The target is an ABM domain-containing protein from Pseudomonadota, or possibly one domain of it.

Target sequence: MPNDLVIIALVQAKPGHERALVQAQAKLVQVVREQPGCISYELHEAIDQPGRVVFFERWLDRTSWERHMRGGHMDAFRANAGPLIGAFELLQLRQVA

Starting antibody Fv, numbered sequentially along each chain: VH: QVQLQESGPGLVKPSETLSLTCTVSGFSIRYYRVHWVRQAPGKGLEWLGVIITSRRVDYNTPFTSRLTISVDTSKNQFSLKLSSVTAADTAVYYCARSSGEGLGHWGQGTLVTVSS VL: EIVLTQSPDFQSVTPKEKVTITCRASQSVSSGMHWYQQKPDQSPKLLIKHTSELVSGIPSRFSGSGSGTDFTLTINSLEAEDAATYYCQQKDNDRRTFGQGTKLEIK

Predicted complex (target, then binder):
């Protein structure tokens, strides 16, 4: 746990693109979970806001996460789903407790 | 070259603990998902569990009380212990690594017979 | 728990025939279906991943299709070396389940 990287990514779909984006994100989850160094990779949907999601990720180290972010699967995702994203925030975190 | 190899005793007495080791090469076990799968003679494949990047283990539900999967990253090895074995646990045991959600790399398998 | 049921359990086949093996899931499978070939006294070998993606080095006569609960492995022009047992497999989070297997034998 001391060196694990925690990622929280908060995403909001553009109006009218909620279902398409969440579907693309769900497919991405299946690919990312198999990436070297990925401990867990979860997609959470807001209960009362369509197209609002949170990724909760745990990676062995920052190097593994950075390689994932540069990977071809992410290039494909950004090309196909990037235009559907309205808002995005990413937090790199260390677990304290 | 990715390789996995199972090792351990081929014969185990009923009620004792079955213990196997998988030694891997060509990759660091620390970064990958590695699995145990077994196959009873003449039967199909049965997934037993996975160790995820040396951090977390997930077990097939029927085995949660008897099965322990552990890892030694310094030796690039992971292990299986199955307690209280019966004849139903006689099988070929495989270790494997995930590849694109499928199990792309497999060991040769080792037969373990549970017999008095 | 997702149960995979393959059909047929066994089929006697002639070289150059088209062979179809089906896999039915007890509930919808969103992560796709993976297919393995296992010859006697050998480890399973991954053929198809994510329903239809052919693994590098696997002959193009193998193909996969399907969605939801119904999936198919097709061997377009069977060769003698394709006599083996075939398994479908799905992933639910980190958990895997296999179909019971389909054995193909050459007539």
């Amino acid at each position: 746990m001391p060196n694990d990287l925690v990622i929280i990514a908060l995403v909001q779909a553009k109006p009218g693109h909620e279902r398409a984006l969440v579907q693309a994100q769900a497919k991405l989850v299946q690919v990312v979970r198999e990436q070297p160094g990925c401990i867990s990779y979860e997609l959470h949907e807001a209960i009362d806001q369509p197209g609002r999601v949170v990724f909760f990720e745990r990676w062995l180290d920052r190097t593994s996460w950075e390689r994932h972010m540069r990977g071809g699967h992410m290039d494909a995702f950004r090309a196909n789903a990037g235009p559907l994203i309205g808002a995005f925030e990413l937090l790199q975190l260390r677990q304290v407790a | 070259q990715v390789q996995l190899q199972e090792s351990g005793p081929g014969l185990v007495k009923p009620s004792e603990t079955l213990s196997l080791t998988c030694t891997v090469s060509g990759f660091s076990i620390r970064y990958y998902r590695v699995h145990w799968v077994r196959q009873a003679p003449g039967k199909g494949l049965e997934w037993l569990g996975v160790i995820i990047t040396s951090r977390r283990v997930d077990y097939n539900t029927p085995f949660t009380s008897r099965l322990t999967i552990s890892v030694d990253t310094s030796k690039n090895q992971f292990s299986l212990k199955l307690s209280s074995v019966t004849a139903a646990d006689t099988a070929v045991y495989y270790c494997a690594r995930s590849s694109g959600e499928g199990l792309g790399h497999w060991g040769q398998g080792t037969l373990v017979t549970v017999s008095s | 728990e997702i149960v995979l049921t393959q059909s047929p359990d066994f089929q006697s086949v002639t070289p150059k025939e088209k062979v179809t093996i089906t896999c039915r899931a007890s509930q919808s499978v969103s992560s796709g279906m993976h297919w393995y070939q296992q010859k006697p006294d050998q480890s399973p070998k991954l053929l198809i991943k994510h329903t239809s993606e052919l693994v590098s080095g696997i002959p193009s006569r193998f193909s996969g299709s399907g969605s939801g609960t119904d999936f198919t492995l097709t061997i377009n022009s069977l060769e003698a070396e394709d006599a083996a047992t075939y398994y479908c497999q799905q992933k639910d989070n980190d958990r895997r389940t296999f179909g019971q297997g389909t054995k193909l034998e050459i007539k």

All structures and outcomes described here are computed, not measured in an experiment.

Compared with the starting antibody, the design with heavy-chain Arg55 to Ser ranks far lower for predicted binding. This CDR-H2 arginine forms a salt bridge with target Asp4 and lies against Ile39. Serine has neither the charge nor the reach to do the same, which may explain the loss, although the variant cannot be placed reliably on the target. The starting antibody remains the working design, to which the next edit is applied.

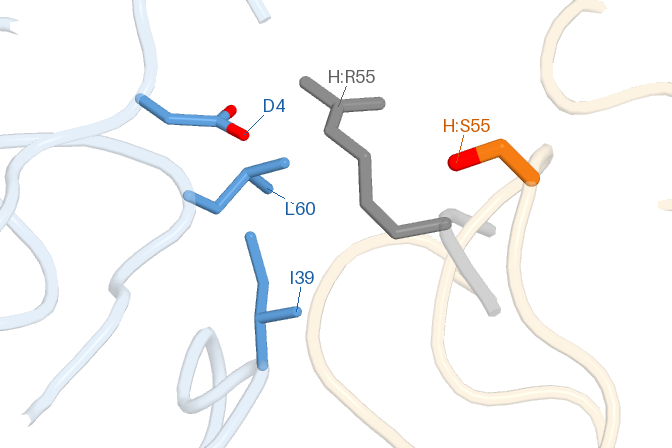
Heavy-chain Arg55 to Ser, overlaid on the earlier pose, with the old side chain gray, the new one orange, and target Asp4, Ile39 and Leu60 blue. The close-ups each come from a single predicted structure, whose polar contacts are dashed; the text goes by what most predictions agree on, which may be fewer bonds.

For heavy-chain Thr53 to Ser, the predicted outcome is a gain of affinity. Threonine at this CDR-H2 position touches target Gly37. Serine keeps that contact, adds one with Leu60 and hydrogen-bonds to the Cys38 backbone, perhaps because shedding a methyl group lets the hydroxyl settle closer. Meanwhile, target Glu34 trades a hydrogen bond with heavy-chain Ser98 for a salt bridge with heavy-chain Arg33. The edit joins the working design.

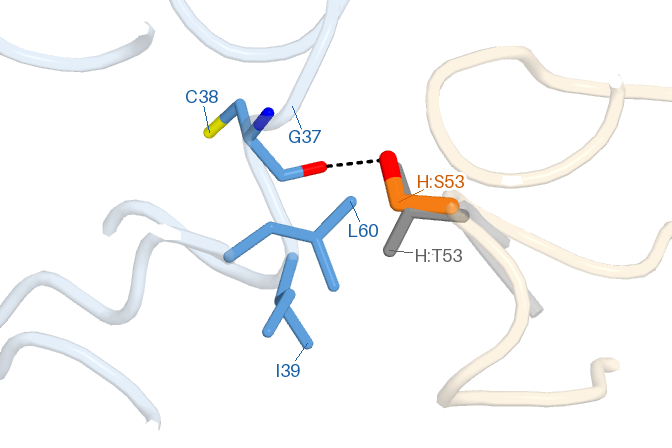
Heavy-chain Thr53 to Ser, with target Gly37, Cys38, Ile39 and Leu60.

Against the target, heavy-chain Tyr31 to Ser makes for a far worse predicted binder. The tyrosine, in CDR-H1, rests on target Leu60, hydrogen-bonds to Asp61 and shares a backbone hydrogen bond with Gly37. The serine variant has no dependable modelled position, but its hydroxyl probably sits on too short a side chain to substitute. Tyrosine stays.

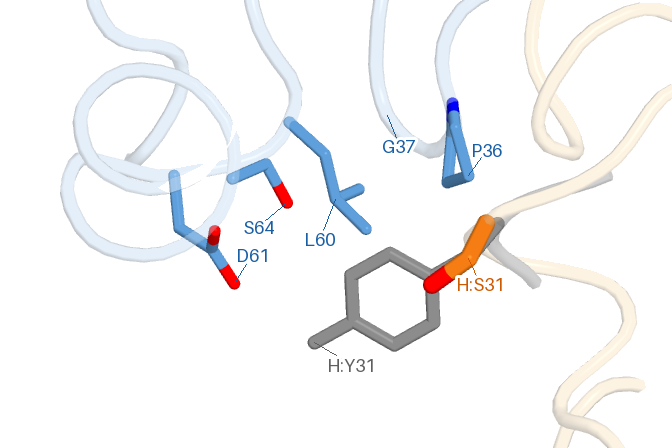
Heavy-chain Tyr31 to Ser, with target Gly37, Leu60 and Asp61.

Heavy-chain Ser53 to His is expected to weaken binding. Histidine retains the bond to the target Cys38 backbone and touches Cys38, Ile39 and Leu60, but leaves Gly37. Heavy-chain Arg33 also loses its salt bridge to target Glu34, and heavy-chain Ile52 its contact with target Ile39. The ring seems to fit at its neighbours' expense, and serine is retained.

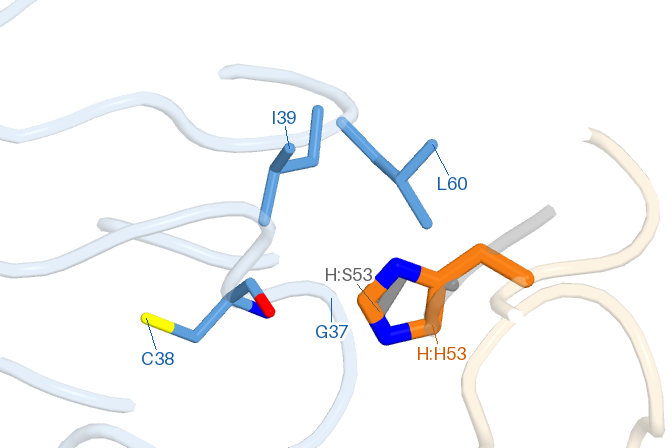
Heavy-chain Ser53 to His, with target Cys38, Ile39 and Leu60.

Set against the working design, the heavy-chain Tyr31 to Leu variant ranks far lower for computed binding. Leucine preserves the backbone bond to target Gly37 and the contact with Leu60, but cannot hydrogen-bond to Asp61. Hydrophobic contact alone appears insufficient here, and the edit is dropped.

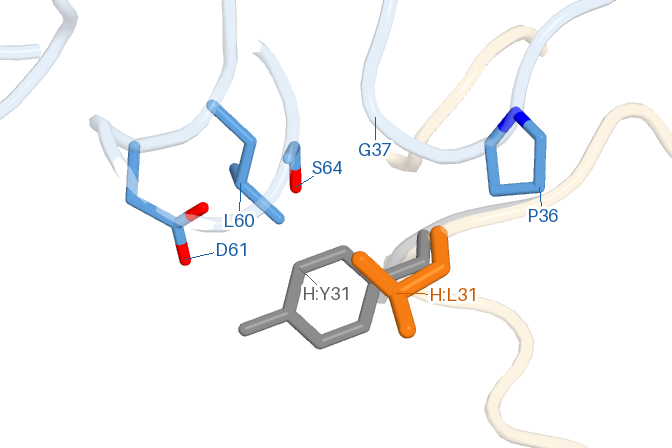
Heavy-chain Tyr31 to Leu, with target Gly37, Leu60 and Asp61.

With heavy-chain Gly100 to Pro, the prediction is a gain of affinity. Glycine in CDR-H3 only grazes target Glu34, whereas the proline ring lies against both Val31 and Glu34 and may also stiffen the loop. Heavy-chain Ser98 recovers its hydrogen bond to target Glu34, while light-chain Lys91 gives up a hydrogen bond to target Gln30 and its packing against Glu34. Proline is carried forward.

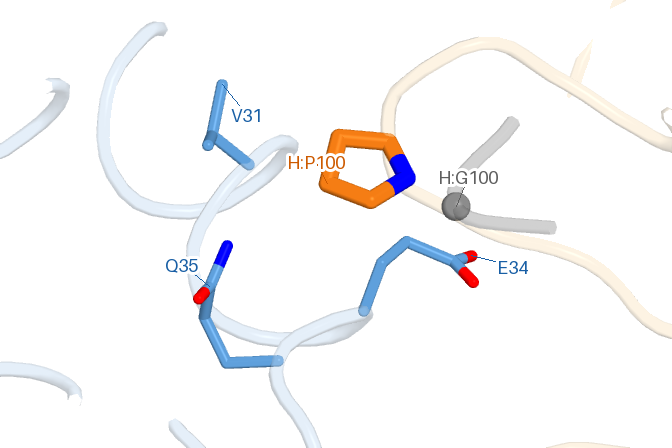
Heavy-chain Gly100 to Pro, with target Val31, Glu34 and Gln35.

Light-chain Asn93 to Gly makes for an essentially unchanged binder in the prediction. The CDR-L3 asparagine hydrogen-bonds to target Arg33, which glycine hardly reaches. Some packing is lost elsewhere too, but heavy-chain Arg33 gains hydrogen bonds to the backbone of target Cys38 and Ile39, possibly compensating. The working design stays as it is.

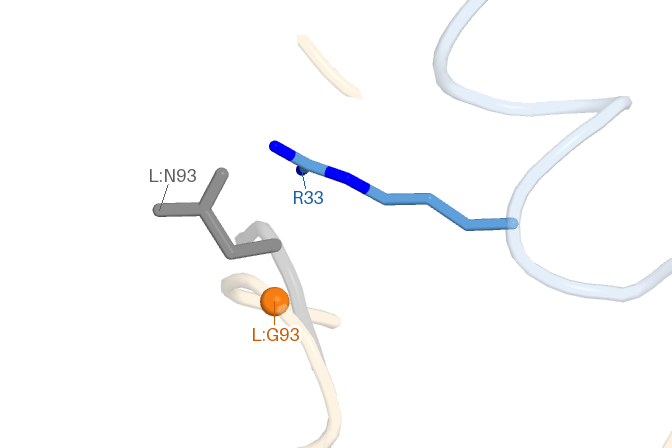
Light-chain Asn93 to Gly, with target Arg33.

Heavy-chain Tyr31 to Val is expected to weaken binding greatly. Valine keeps the contact with target Pro36 and the backbone bond to Gly37, but loses both Leu60 and Asp61. The salt bridge from heavy-chain Arg30 to target Asp61 also disappears. Together with the serine and leucine designs, this suggests that the site needs both reach and a polar tip. The edit is not kept.

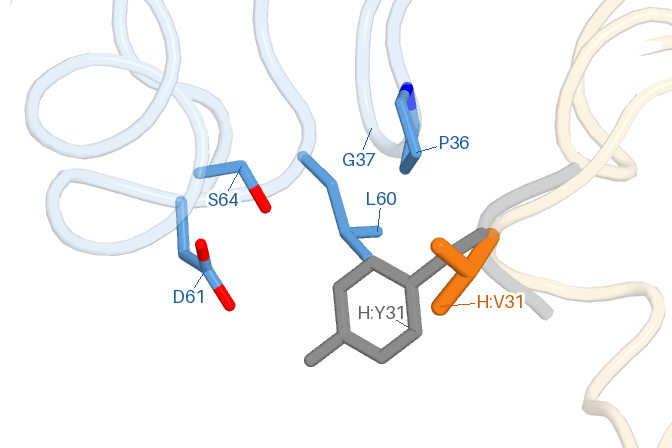
Heavy-chain Tyr31 to Val, with target Pro36, Gly37, Leu60 and Asp61.

Relative to the working design, heavy-chain Ser53 to Tyr ranks far lower for modelled binding. Tyrosine spreads over target Gly37, Cys38, Ile39 and Leu60, and hydrogen-bonds to the backbone of Gly37 instead of Cys38. Heavy-chain Arg55 parts from target Leu60, and heavy-chain Pro100 from target Val31. As with histidine, bulk appears to disturb the surrounding fit, so serine remains.

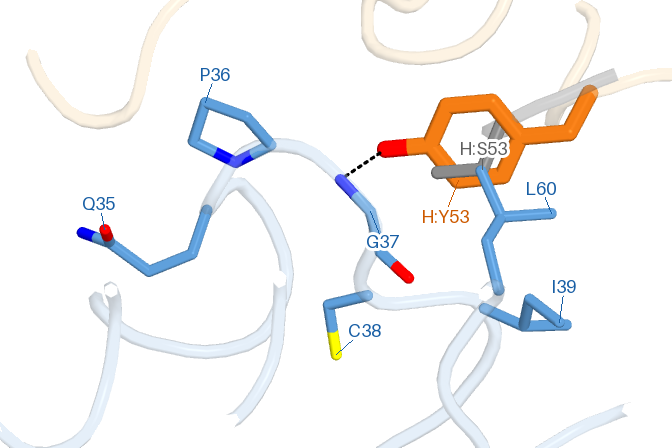
Heavy-chain Ser53 to Tyr, with target Gly37, Cys38, Ile39 and Leu60.

For light-chain Lys91 to Thr, the predicted outcome is little or no change in affinity. In the working design, this CDR-L3 lysine hydrogen-bonds to the target Gln30 backbone and forms a salt bridge with Glu34. Threonine merely brushes Gln30. The lysine may be dispensable because Glu34 has other partners, but the edit offers no advantage and is set aside.

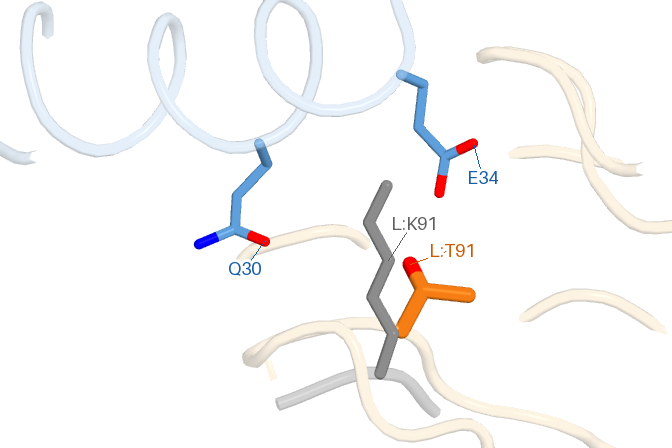
Light-chain Lys91 to Thr, with target Gln30 and Glu34.

Against the target, light-chain Asn93 to Tyr makes for a better predicted binder. In place of asparagine's hydrogen bond to target Arg33, tyrosine lies against that residue and reaches the Tyr41 backbone with a hydrogen bond. Heavy-chain Arg33 exchanges some packing for bonds to the backbone of target Cys38 and Ile39. Glycine produces that same exchange without benefit, so tyrosine's own contacts are the likelier cause. The edit enters the working design.

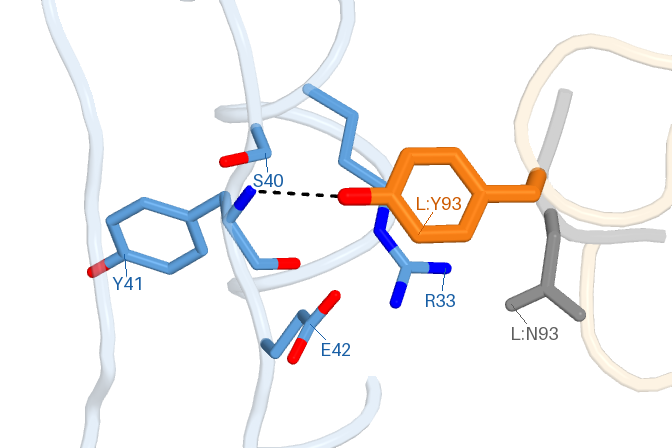
Light-chain Asn93 to Tyr, with target Arg33, Ser40, Tyr41 and Glu42.

Light-chain Ser30 to Ala is expected to leave binding about as it is. Either residue at this CDR-L1 position makes only glancing contact with target Gln30, so the hydroxyl seems to contribute little. The edit is not adopted.

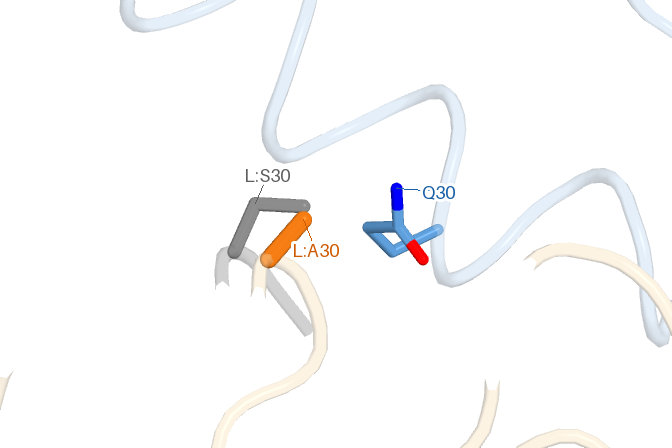
Light-chain Ser30 to Ala, with target Gln30.

Compared with the working design, light-chain Arg96 to Tyr ranks lower for predicted binding. A salt bridge from CDR-L3 to target Glu34 becomes a hydrogen bond from a neutral side chain, probably a poorer match for the carboxylate. Heavy-chain Arg33 now pairs with target Glu34, but releases the backbone of Cys38 and Ile39. The light-chain arginine is kept.

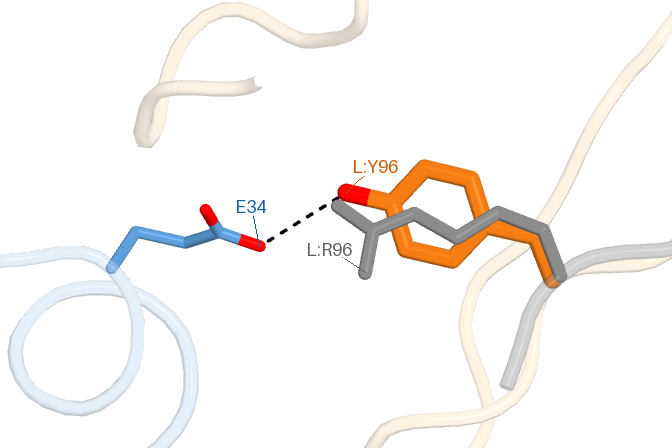
Light-chain Arg96 to Tyr, with target Glu34.

With heavy-chain Arg33 to Asp, the prediction is a large loss of affinity. This CDR-H1 arginine hydrogen-bonds to the backbone of target Arg33, Cys38 and Ile39, whereas aspartate finds no lasting contact. Its short, negative side chain cannot donate hydrogen bonds to backbone carbonyls and may be repelled by target Glu34. The antibody shifts position, and heavy-chain Arg30, Tyr31 and Ser53 each lose a contact. The edit is discarded.

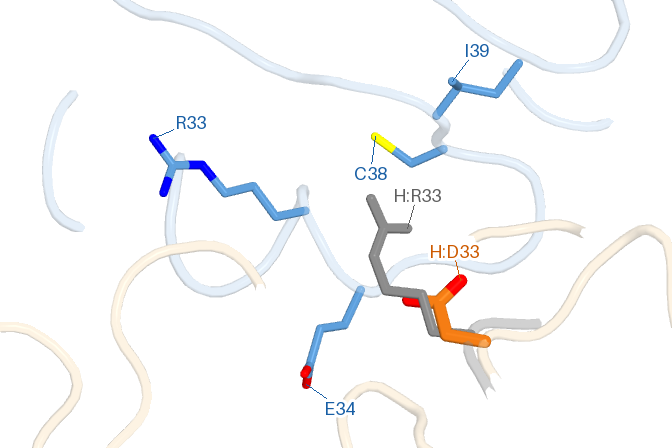
Heavy-chain Arg33 to Asp, with target Arg33, Glu34, Cys38 and Ile39.

Light-chain Arg96 to Trp makes for a far worse binder as modelled. The salt bridge to target Glu34 is gone, and tryptophan scarcely meets that residue. Heavy-chain Tyr31 also loses packing against target Gly37 and Asp61. The order of arginine, then tyrosine, then tryptophan suggests that this position matters for how well it engages the carboxylate. The working design is unchanged.

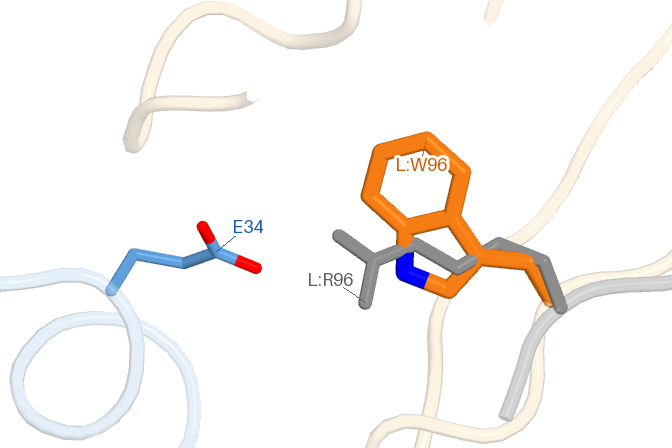
Light-chain Arg96 to Trp, with target Glu34.

Heavy-chain Ser98 to His is expected to weaken binding sharply. Like serine, histidine hydrogen-bonds from CDR-H3 to target Glu34, and it adds packing there, so its own contacts do not explain the result. Crowding is possible, since heavy-chain Ser53 loses target Leu60 and heavy-chain Pro100 loses target Gln35. Serine stays.

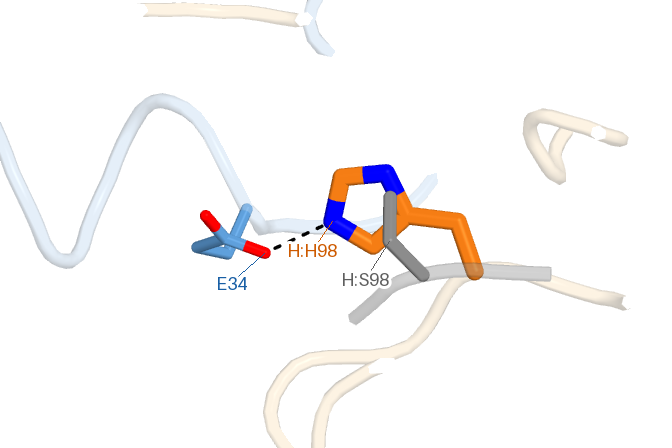
Heavy-chain Ser98 to His, with target Glu34.

The best design overall combines heavy-chain Thr53 to Ser, heavy-chain Gly100 to Pro and light-chain Asn93 to Tyr. It ranks far above the starting antibody for predicted binding, and its interface is modelled with confidence.

Final sequence: VH: QVQLQESGPGLVKPSETLSLTCTVSGFSIRYYRVHWVRQAPGKGLEWLGVIISSRRVDYNTPFTSRLTISVDTSKNQFSLKLSSVTAADTAVYYCARSSPEGLGHWGQGTLVTVSS VL: EIVLTQSPDFQSVTPKEKVTITCRASQSVSSGMHWYQQKPDQSPKLLIKHTSELVSGIPSRFSGSGSGTDFTLTINSLEAEDAATYYCQQKDYDRRTFGQGTKLEIK

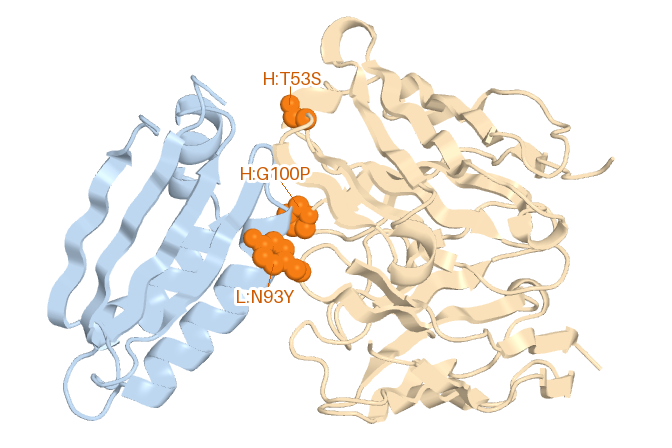
The final complex, with the target pale blue, the binder pale orange and the side chains that differ from the start as orange spheres.

The predictions favor a binder that holds the target's backbone from Gly37 to Tyr41 and meets its acidic side chains with positive charge. Heavy-chain Arg33 supplies several of the backbone hydrogen bonds, heavy-chain Arg55 pairs with target Asp4, and light-chain Arg96 pairs with target Glu34. Tyrosine is preferred where packing and a distant hydrogen bond go together, at heavy-chain 31 and light-chain 93. Small serines suit heavy-chain 53 and 98, while proline at heavy-chain 100 adds compact contact around target Glu34. Light-chain 30 and 91 tolerate the substitutions tried. The predictions argue against replacing those three arginines, shortening heavy-chain Tyr31, or placing bulky rings at heavy-chain 53 and 98, even when the larger residue touches more of the target.